The target is holo-[acyl-carrier-protein] synthase from Sorangium: MILGIGIDVCGIGRMEEALARWGERFWERVLSEPERRSLAHRVDRATALAGRFAAKEAVVKAMAGAPGVSWHHLEVRGAPRMPPTMALHGPARALAERMGVQRVHLSITHDAGVAAAVAILEGDGESRSPTEEDEDGESRSSSEEDEDGESRSSLDEGKERS

The starting binder is a nanobody, numbered sequentially along its chain: EVQLVESGGGLVQAGGSLGLSCSASGLPVDFAINGWYRQAPGKQREFVARIDFFGSTNYADTVKGRFTISRDNAKNTVYLQMNSLKPEDTAVYYCSSESPASGEYWGQGTLVTVSS

Predicted starting complex, target first:
């Protein structure tokens, strides 16, 4: 069953401003080390950051605000030709466990100066026994590819350019 | 939705201490710059304290050395410890949260009254 849905939009210009204001410290604050490695080749860093920022915010909304969660507890993972996924660590994994979440679905896109992300939490609708969670702390990620999984949206849906 | 709820306000004698709390929901406090502002009767709202993404703090000159801002990520709460209180510290205290993506959020305020 669906246990939560979150959607978020993040202005690419806002991420440019944040990077200008706080520099590399902000990049490292928001993105885990594996995420930074997977994005190291990107020249469009503000766009890439906006997508990850929106994805993490969407998951936070889907978890009803995710109290106690930090940025690195939410890790976007990509795979070639696969939708991105979210690996949950620490307090985020614990919260997902209490909610009964078994899978996190993501979709990330950008167009028209914004990045957007949708998160869907799927599971049983009740917390599992505390003894059911794995010792490694990993969520049920469906991907381990290095692709960032970000896609450009199909063009403007709001215009009658057809 | 993001909500901020202040608590801990009340009446205290000059020279005393008081701790304020700001309970956040809808957004982890670790995702934002958190601050405290105050508004005295008949005056404009003024800055009191701020803690940034990296834990660096900043204070208004009028409270430096007496007030301490902190946050507890596990409790999703921001604190303002106020020591050596003066009658001039009497105000409604507001907590704030600024997210680069979501903008700025404010609590409803809590009244602190410092009697002579």
């Amino acid at each position: 069953m669906i246990l939560g849905i979150g959607i978020d939009v993040c202005g690419i210009g806002r991420m440019e401003e944040a990077l200008a204001r706080w520099g590399e410290r902000f990049w490292e604050r928001v993105l885990s080390e594996p995420e930074r490695r997977s994005l190291a080749h990107r020249v469009d860093r503000a766009t890439a950051l906006a997508g990850r920022f929106a994805a993490k915010e969407a998951v936070v909304k889907a978890m009803a605000g995710a109290p106690g969660v930090s940025w690195h507890h939410l890790e976007v993972r990509g795979a070639p030709r696969m939708p991105p996924t979210m690996a949950l660590h620490g307090p985020a994994r614990a919260l997902a466990e209490r909610m009964g979440v078994q899978r996190v679905h993501l979709s990330i896109t950008h167009d028209a100066g914004v990045a957007a992300a949708v998160a869907i939490l799927e599971g049983d609708g009740e917390s599992r026994s505390p003894t059911e969670e794995d010792e490694d702390g990993e969520s049920r990620s469906s991907s381990e590819e290095d692709e960032d999984g970000e896609s450009r949206s199909s063009l403007d849906e709001g215009k009658e350019r057809s | 939705e993001v909500q901020l709820v202040e608590s801990g306000g009340g009446l205290v004698q000059a020279g005393g201490s008081l701790g304020l709390s700001c309970s956040a929901s809808g957004l982890p406090v670790d995702f934002a710059i958190n601050g405290w502002y105050r508004q005295a009767p008949g005056k404009q709202r003024e800055f009191v304290a701020r803690i940034d993404f990296f834990g660096s703090t900043n204070y208004a000159d009028t409270v430096k050395g007496r007030f301490t801002i902190s946050r507890d990520n596990a409790k999703n709460t921001v604190y303002l410890q106020m020591n050596s209180l003066k009658p001039e510290d009497t105000a409604v205290y507001y907590c704030s949260s600024e997210s680069p993506a979501s903008g700025e959020y404010w609590g409803q305020g809590t009244l602190v009254t410092v009697s002579s």

Every structure and effect described here comes from a computed prediction of the interface, not from measurement.

The call for F31A is that predicted binding drops sharply. In the starting design, our first reference, Phe31 of the binder's CDR1 loop rests against target Val60, Ser70, Trp71 and Leu74. With alanine there, the binder has no reliable placement on the target. A methyl group probably leaves too much of this largely hydrophobic patch uncovered, and Phe31 stays.

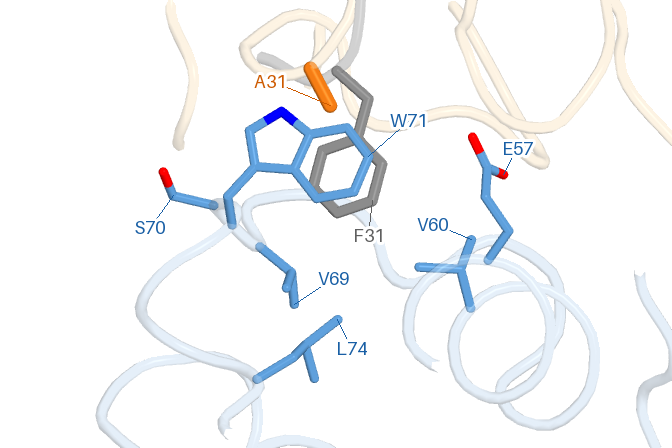
F31A is laid onto the reference pose near target Val60, Ser70, Trp71 and Leu74, with the old side chain gray, the new one orange and target residues blue. Each close-up shows one of several predicted models, with close polar atoms joined by dashes; only those that persist from model to model count as bonds in the text.

The F53V variant is predicted to be a weaker binder than the reference. Binder Phe53, in CDR2, lies against target Trp22 and Phe26 and makes a backbone hydrogen bond to target Arg29. Valine keeps these contacts, although binder Asp30 loses its own backbone bond to that arginine. The smaller side chain plausibly covers the aromatic pair less fully, and it is not kept.

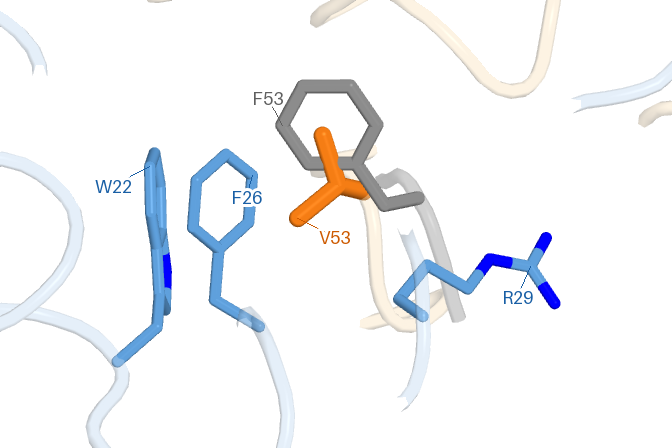
F53V is shown beside target Trp22, Phe26 and Arg29.

F54R is expected to be severely detrimental to binding. The binder's Phe54, also in CDR2, sits among target Trp22, Arg25 and Arg29, whereas the arginine variant yields no dependable pose. A reasonable inference is that a positive charge is unwelcome between two target arginines. The reference is unchanged.

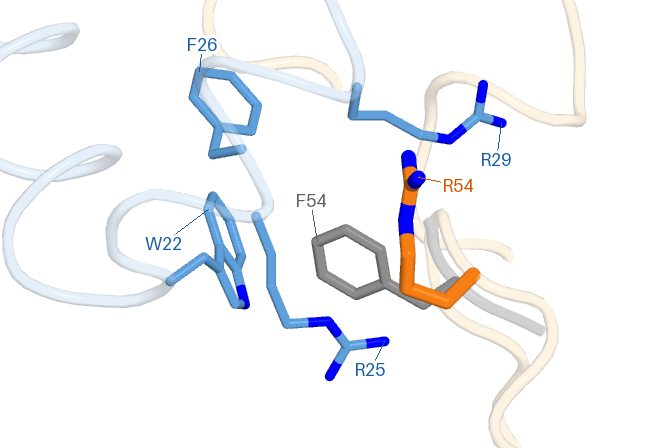
F54R is overlaid on the reference pose, with target Trp22, Arg25, Phe26 and Arg29.

As modelled, D30N/F54Y looks like a large step backward. In the reference, binder Asp30 in CDR1 forms a salt bridge with target Arg29 and a hydrogen bond with target Ser70. Asparagine removes that charge, while tyrosine adds a hydroxyl to the ring facing target Trp22. The variant cannot be placed with confidence, so it is dropped without revealing which replacement does the damage.

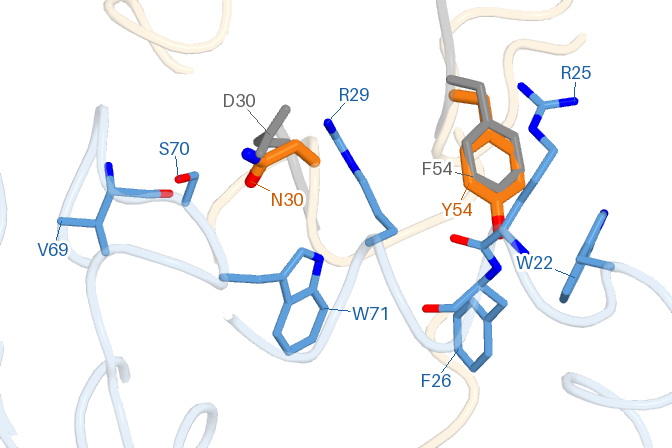
D30N/F54Y is shown with target Trp22, Arg25, Arg29, Ser70 and Trp71.

For D30E/G103S, the computed verdict on binding is neutral. Binder Glu30 preserves the salt bridge to target Arg29 and still touches target Ser70, but loses aspartate's hydrogen bonds. In CDR3, Gly103 only grazes target Arg14, and serine finds no lasting partner. Binder Phe53 gains contact with target Arg29, Val30 and Trp71, while binder Asn76 leaves target Pro67. Gains and losses may cancel, and neither replacement is kept.

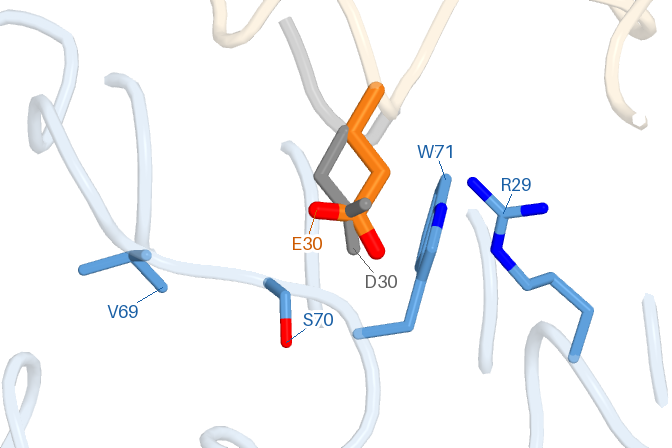
D30E is shown near target Arg29, Val69, Ser70 and Trp71.

Set against the reference, S99N/S102H outperforms it in predicted binding. Both CDR3 serines only brush the target. Binder Asn99 now meets the target's Phe53 and hydrogen-bonds to its Glu57, while binder His102 hydrogen-bonds to target Asp8 and Glu57. Longer polar side chains seem to reach acidic groups that serine engages poorly, outweighing the loss of binder Asp30's backbone bond to target Arg29. The pair shares the credit, and this variant becomes the reference.

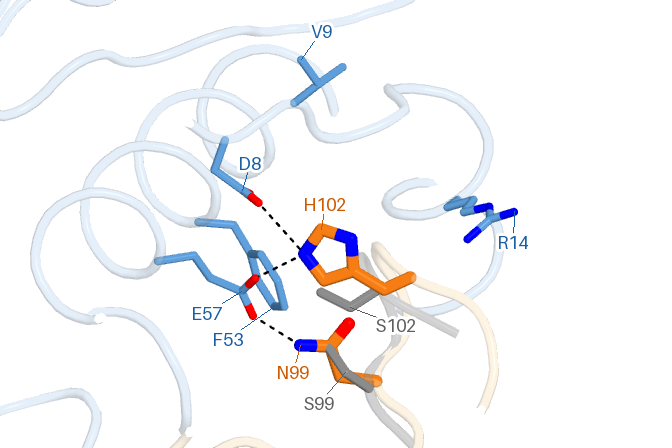
S99N/S102H is shown with target Asp8, Val9, Arg14, Phe53 and Glu57.

The prediction for F54A/P100A is that binding falls steeply. Binder Phe54 contacts target Trp22, Arg25, Phe26 and Arg29, and Pro100 in CDR3 leans on that same Phe26. The double alanine has no convincing pose. It strips nonpolar surface from two loops and may also loosen CDR3, but these effects cannot be separated. Both original residues stay.

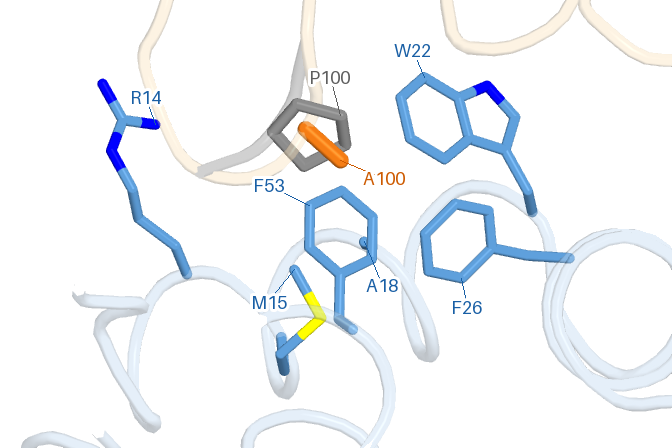
P100A is shown among target Arg14, Trp22, Phe26 and Phe53.

The D30S/S56D variant is modelled as a stronger binder than the reference. Binder Ser30 gives up the salt bridge to target Arg29, hydrogen-bonds to the backbone of target Val69 and stays against target Ser70. In CDR2, Ser56 has no stable partner, but Asp56 forms a salt bridge with target Arg25. The negative charge thus moves from one target arginine to another.

Binder Arg71 also ceases to crowd target Arg29, which may ease repulsion, and binder Phe53 picks up target Trp71, although binder Asn73 loses some contact with target Gly68. Neither replacement is tested alone, and both pass into the new reference.

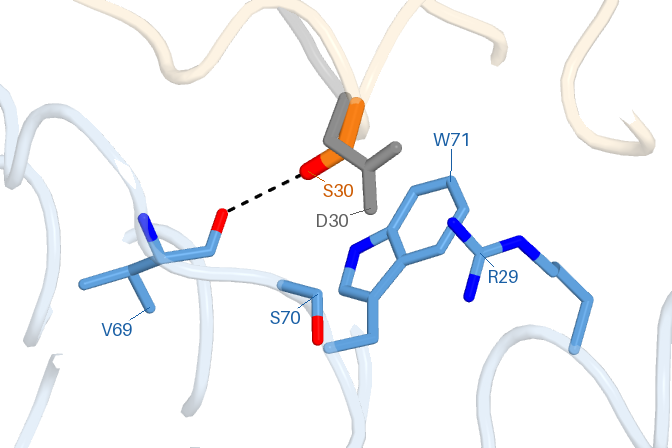
D30S is shown beside target Arg29, Val69, Ser70 and Trp71.

Relative to this reference, H102K is predicted to harm binding. Binder His102 hydrogen-bonds to target Asp8 and Glu57. Lysine makes a salt bridge with target Asp8 and bonds to the backbone of target Val9, but it gives up the glutamate and approaches target Lys61. That neighbouring positive charge may help explain why a new salt bridge fails to pay. Histidine is retained.

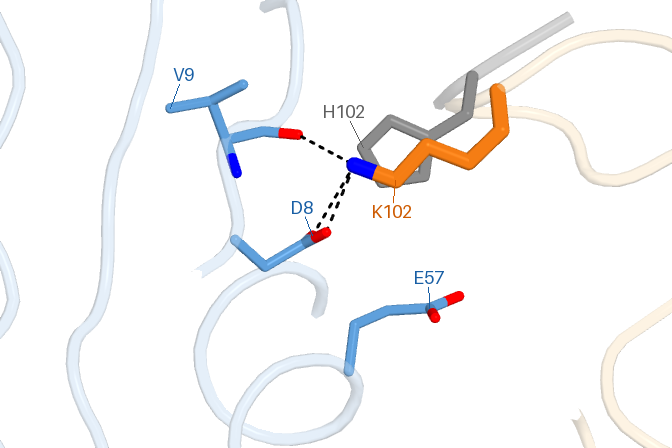
H102K is shown with target Asp8, Val9 and Glu57.

Frankly, F53W looks like a step backward in the prediction. Tryptophan keeps binder Phe53's contacts with target Trp22, Phe26 and Trp71 and its backbone bond to target Arg29, and even adds packing against that arginine. The contacts do not explain the decline. Phenylalanine stays.

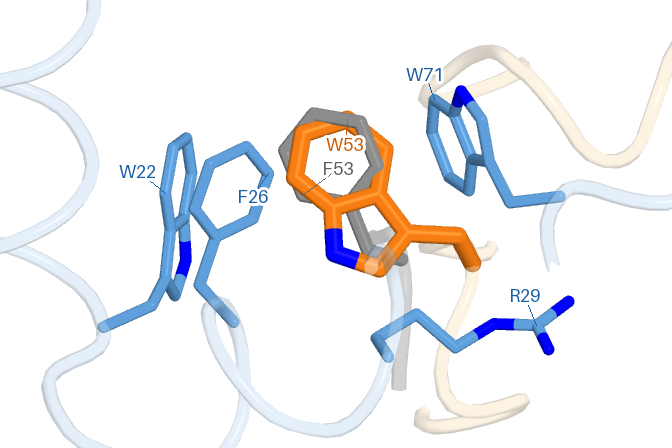
F53W is shown among target Trp22, Phe26, Arg29 and Trp71.

Looking at F54L/E98Q, the predicted verdict is strongly unfavorable. Binder Leu54 still meets target Trp22, Arg25 and Arg29 but misses target Phe26. In CDR3, Glu98 forms a salt bridge with target Arg21, whereas neutral Gln98 holds no steady contact. The binder shifts, bringing its Asp52 to target Trp22 and taking its Pro100 off target Phe26. Lost charge pairing, poorer packing or both could be responsible, and the pair is discarded.

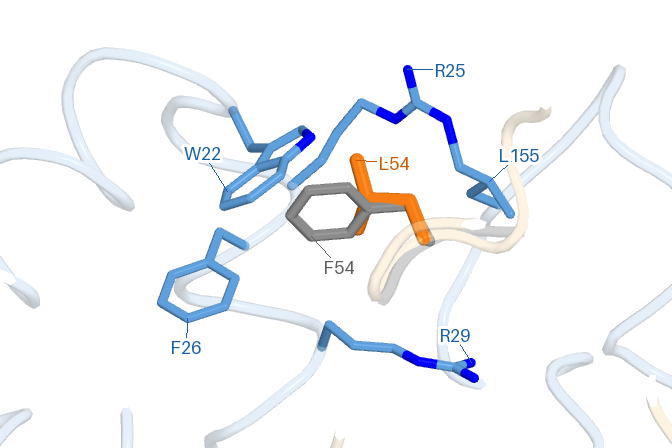
F54L is shown near target Trp22, Arg25, Phe26 and Arg29, with the old binder laid onto the new pose.

I33V roughly matches the reference in computed binding. Binder Ile33, in CDR1, touches target Trp22, and valine does so too despite a shift in pose. Isoleucine's extra carbon appears dispensable, but with no clear gain the reference stands.

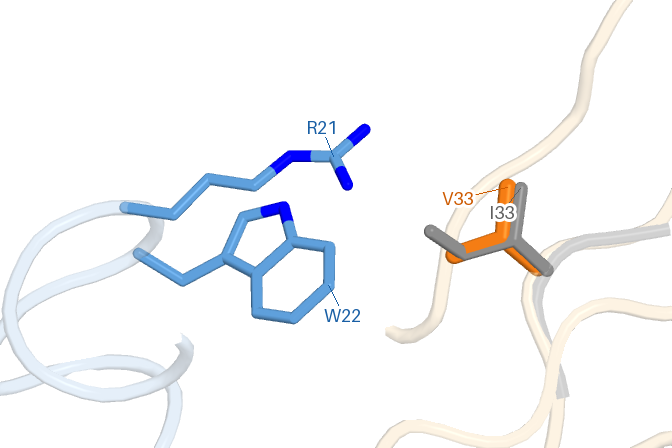
I33V is shown beside target Arg21 and Trp22.

The call on L27E/F31R is that modelled binding is far down. Binder Leu27, in CDR1, barely reaches the target, and glutamate there puts a negative charge near target Glu57. Binder Arg31 forms a salt bridge with that same residue, bonds to the backbone of target Val69 and keeps phenylalanine's contacts with target Val60 and Trp71. However, binder Asn99 loses its bond to target Glu57. Repulsion and the cost of placing a charge on a hydrophobic patch may both contribute. Neither replacement is kept.

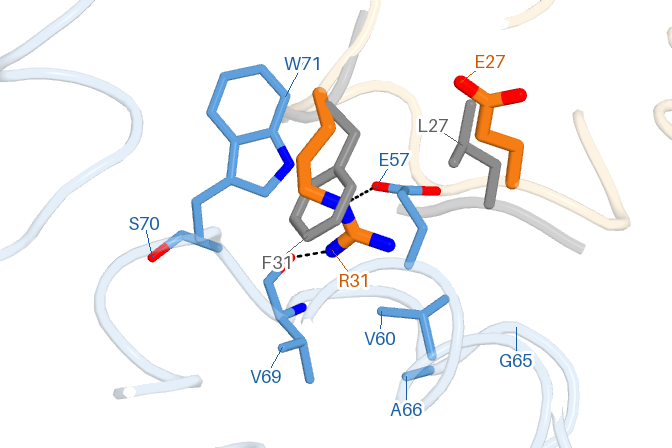
L27E/F31R is shown with target Glu57, Val60, Val69 and Trp71.

The L27G/P28G variant is expected to bind more weakly than the reference. Binder Leu27 is peripheral, but Pro28 nestles against target Val60, Ala66 and Val69. The glycines only skim target Gly65, and the binder's framework Asn76 loses target Pro67. Less packing and a floppier CDR1 are plausible causes, and the reference keeps its loop.

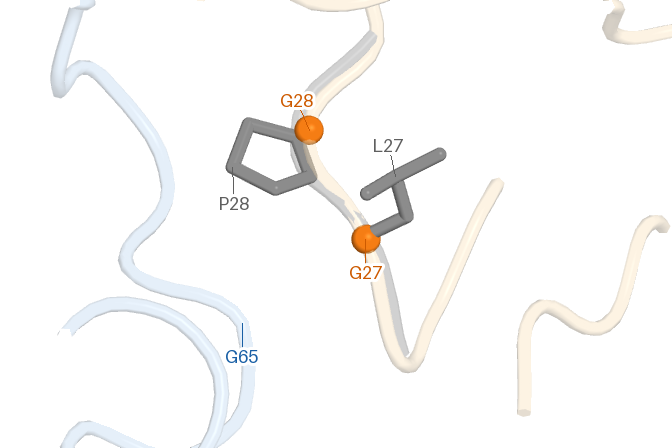
L27G/P28G is shown near target Gly65, with the old binder overlaid on the new pose.

P100W is likely neutral for binding, according to the prediction. Binder Pro100 lies against the target's Phe26 and Phe53. Tryptophan keeps the backbone hydrogen bond to target Arg14 and adds another bond to it, but settles instead against target Arg14, Glu17, Ala18 and Trp22. The pose moves, and binder Asn73 and Ala101 lose backbone bonds to the target. The larger ring apparently trades one set of contacts for another, so proline stays.

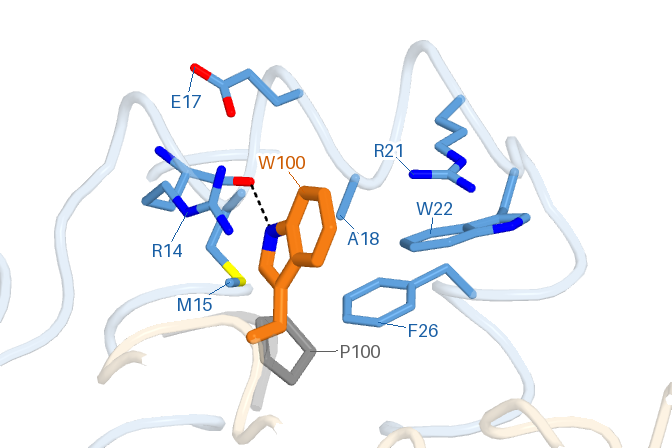
P100W is shown among target Arg14, Glu17, Ala18, Trp22 and Phe26.

In the model, F31V looks like a setback. Binder Val31 retains phenylalanine's contacts with target Ser70 and Trp71 but no longer reaches target Val60. The binder repositions, and its CDR3 loses hydrogen bonds to target Asp8, Arg14 and Glu57. This suggests that the full ring helps seat even the binder's other loops, and Phe31 remains.

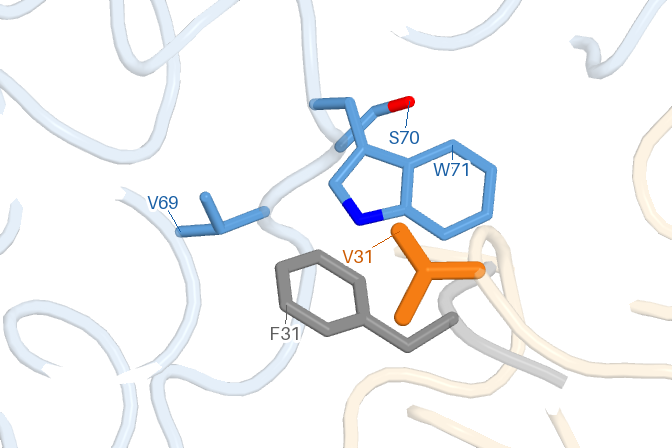
F31V is shown beside target Val69, Ser70 and Trp71, with the old binder laid onto the new pose.

For F54V, the predicted binding verdict is neutral. Binder Val54 keeps target Trp22 and Arg25 but lets go of target Phe26 and Arg29. In the shifted pose, binder Ser30 gains backbone bonds to target Arg29 and Trp71, and binder Phe31 reaches target Lys56, which may compensate. An aromatic ring is therefore not essential here, a caution against blaming position 54 alone for the earlier double replacements. The reference is unchanged.

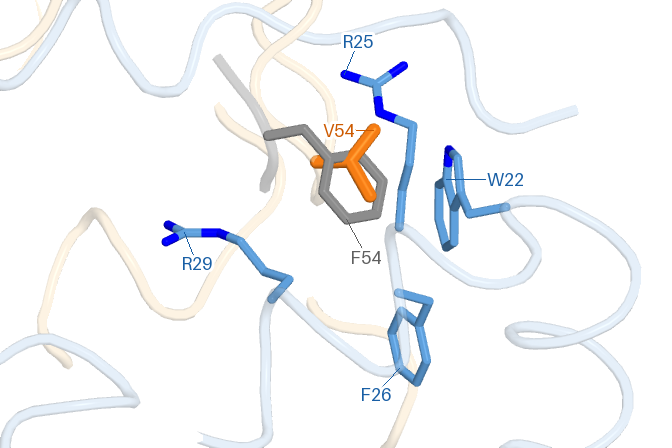
F54V is shown near target Trp22, Arg25, Phe26 and Arg29, with the old binder overlaid on the new pose.

Compared with the reference, F54W comes out ahead in predicted binding. Binder Trp54 touches target Trp22, Arg25, Phe26 and Arg29, just as phenylalanine does, while binder Phe53 gains packing against that last arginine. The broader indole ring probably covers these residues better, and its electron-rich face generally suits arginine neighbours. This replacement is carried forward.

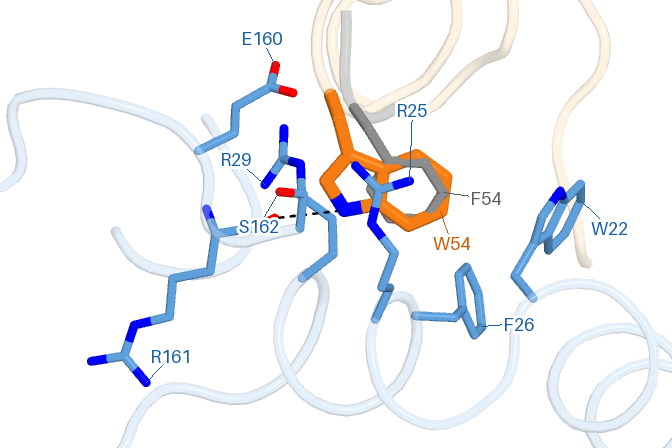
F54W is shown among target Trp22, Arg25, Phe26 and Arg29.

The best design overall carries D30S/F54W/S56D/S99N/S102H, has a confidently modelled interface and is predicted to bind far better than the start: EVQLVESGGGLVQAGGSLGLSCSASGLPVSFAINGWYRQAPGKQREFVARIDFWGDTNYADTVKGRFTISRDNAKNTVYLQMNSLKPEDTAVYYCSSENPAHGEYWGQGTLVTVSS

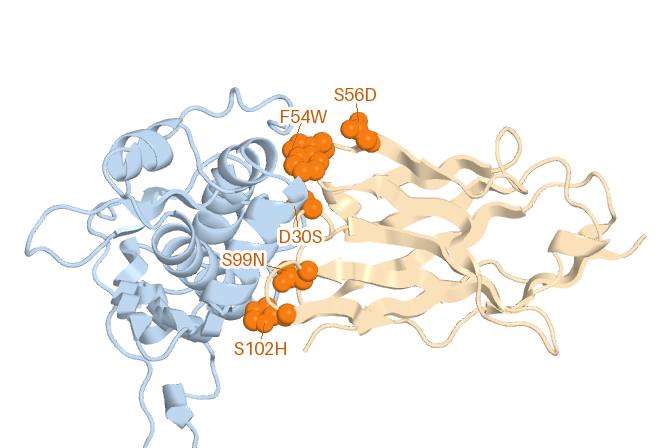
The whole final complex is shown with the target pale blue, the binder pale orange and side chains that differ from the start as orange spheres.

For this target, the predictions favor an aromatic core on the binder. Phe31 covers target Val60, Ser70 and Trp71, with binder Pro28 packing nearby. Binder positions 53 and 54 cover target Trp22, Phe26 and the adjacent arginines. Position 53 does better with phenylalanine than with valine or tryptophan, while position 54 tolerates valine and does best with tryptophan. Binder positions 33 and 100 accept valine and tryptophan, respectively, without gain.

Around that core, the predictions favor polar side chains matched to their neighbours, although most of this evidence comes from paired replacements. Acidic binder residues at 56 and 98 face target Arg25 and Arg21, binder Asn99 and His102 offer hydrogen bonds to target Glu57 and Asp8, and a small serine at binder position 30 bonds to the target backbone.

They disfavor shrinking binder Phe31, putting arginine at 54 or lysine at 102, and replacing positions 27 and 28 together with glycine. Paired changes that charge binder positions 27 and 31, or trim 54 while removing Glu98 or Pro100, are also best avoided, as is D30N/F54Y.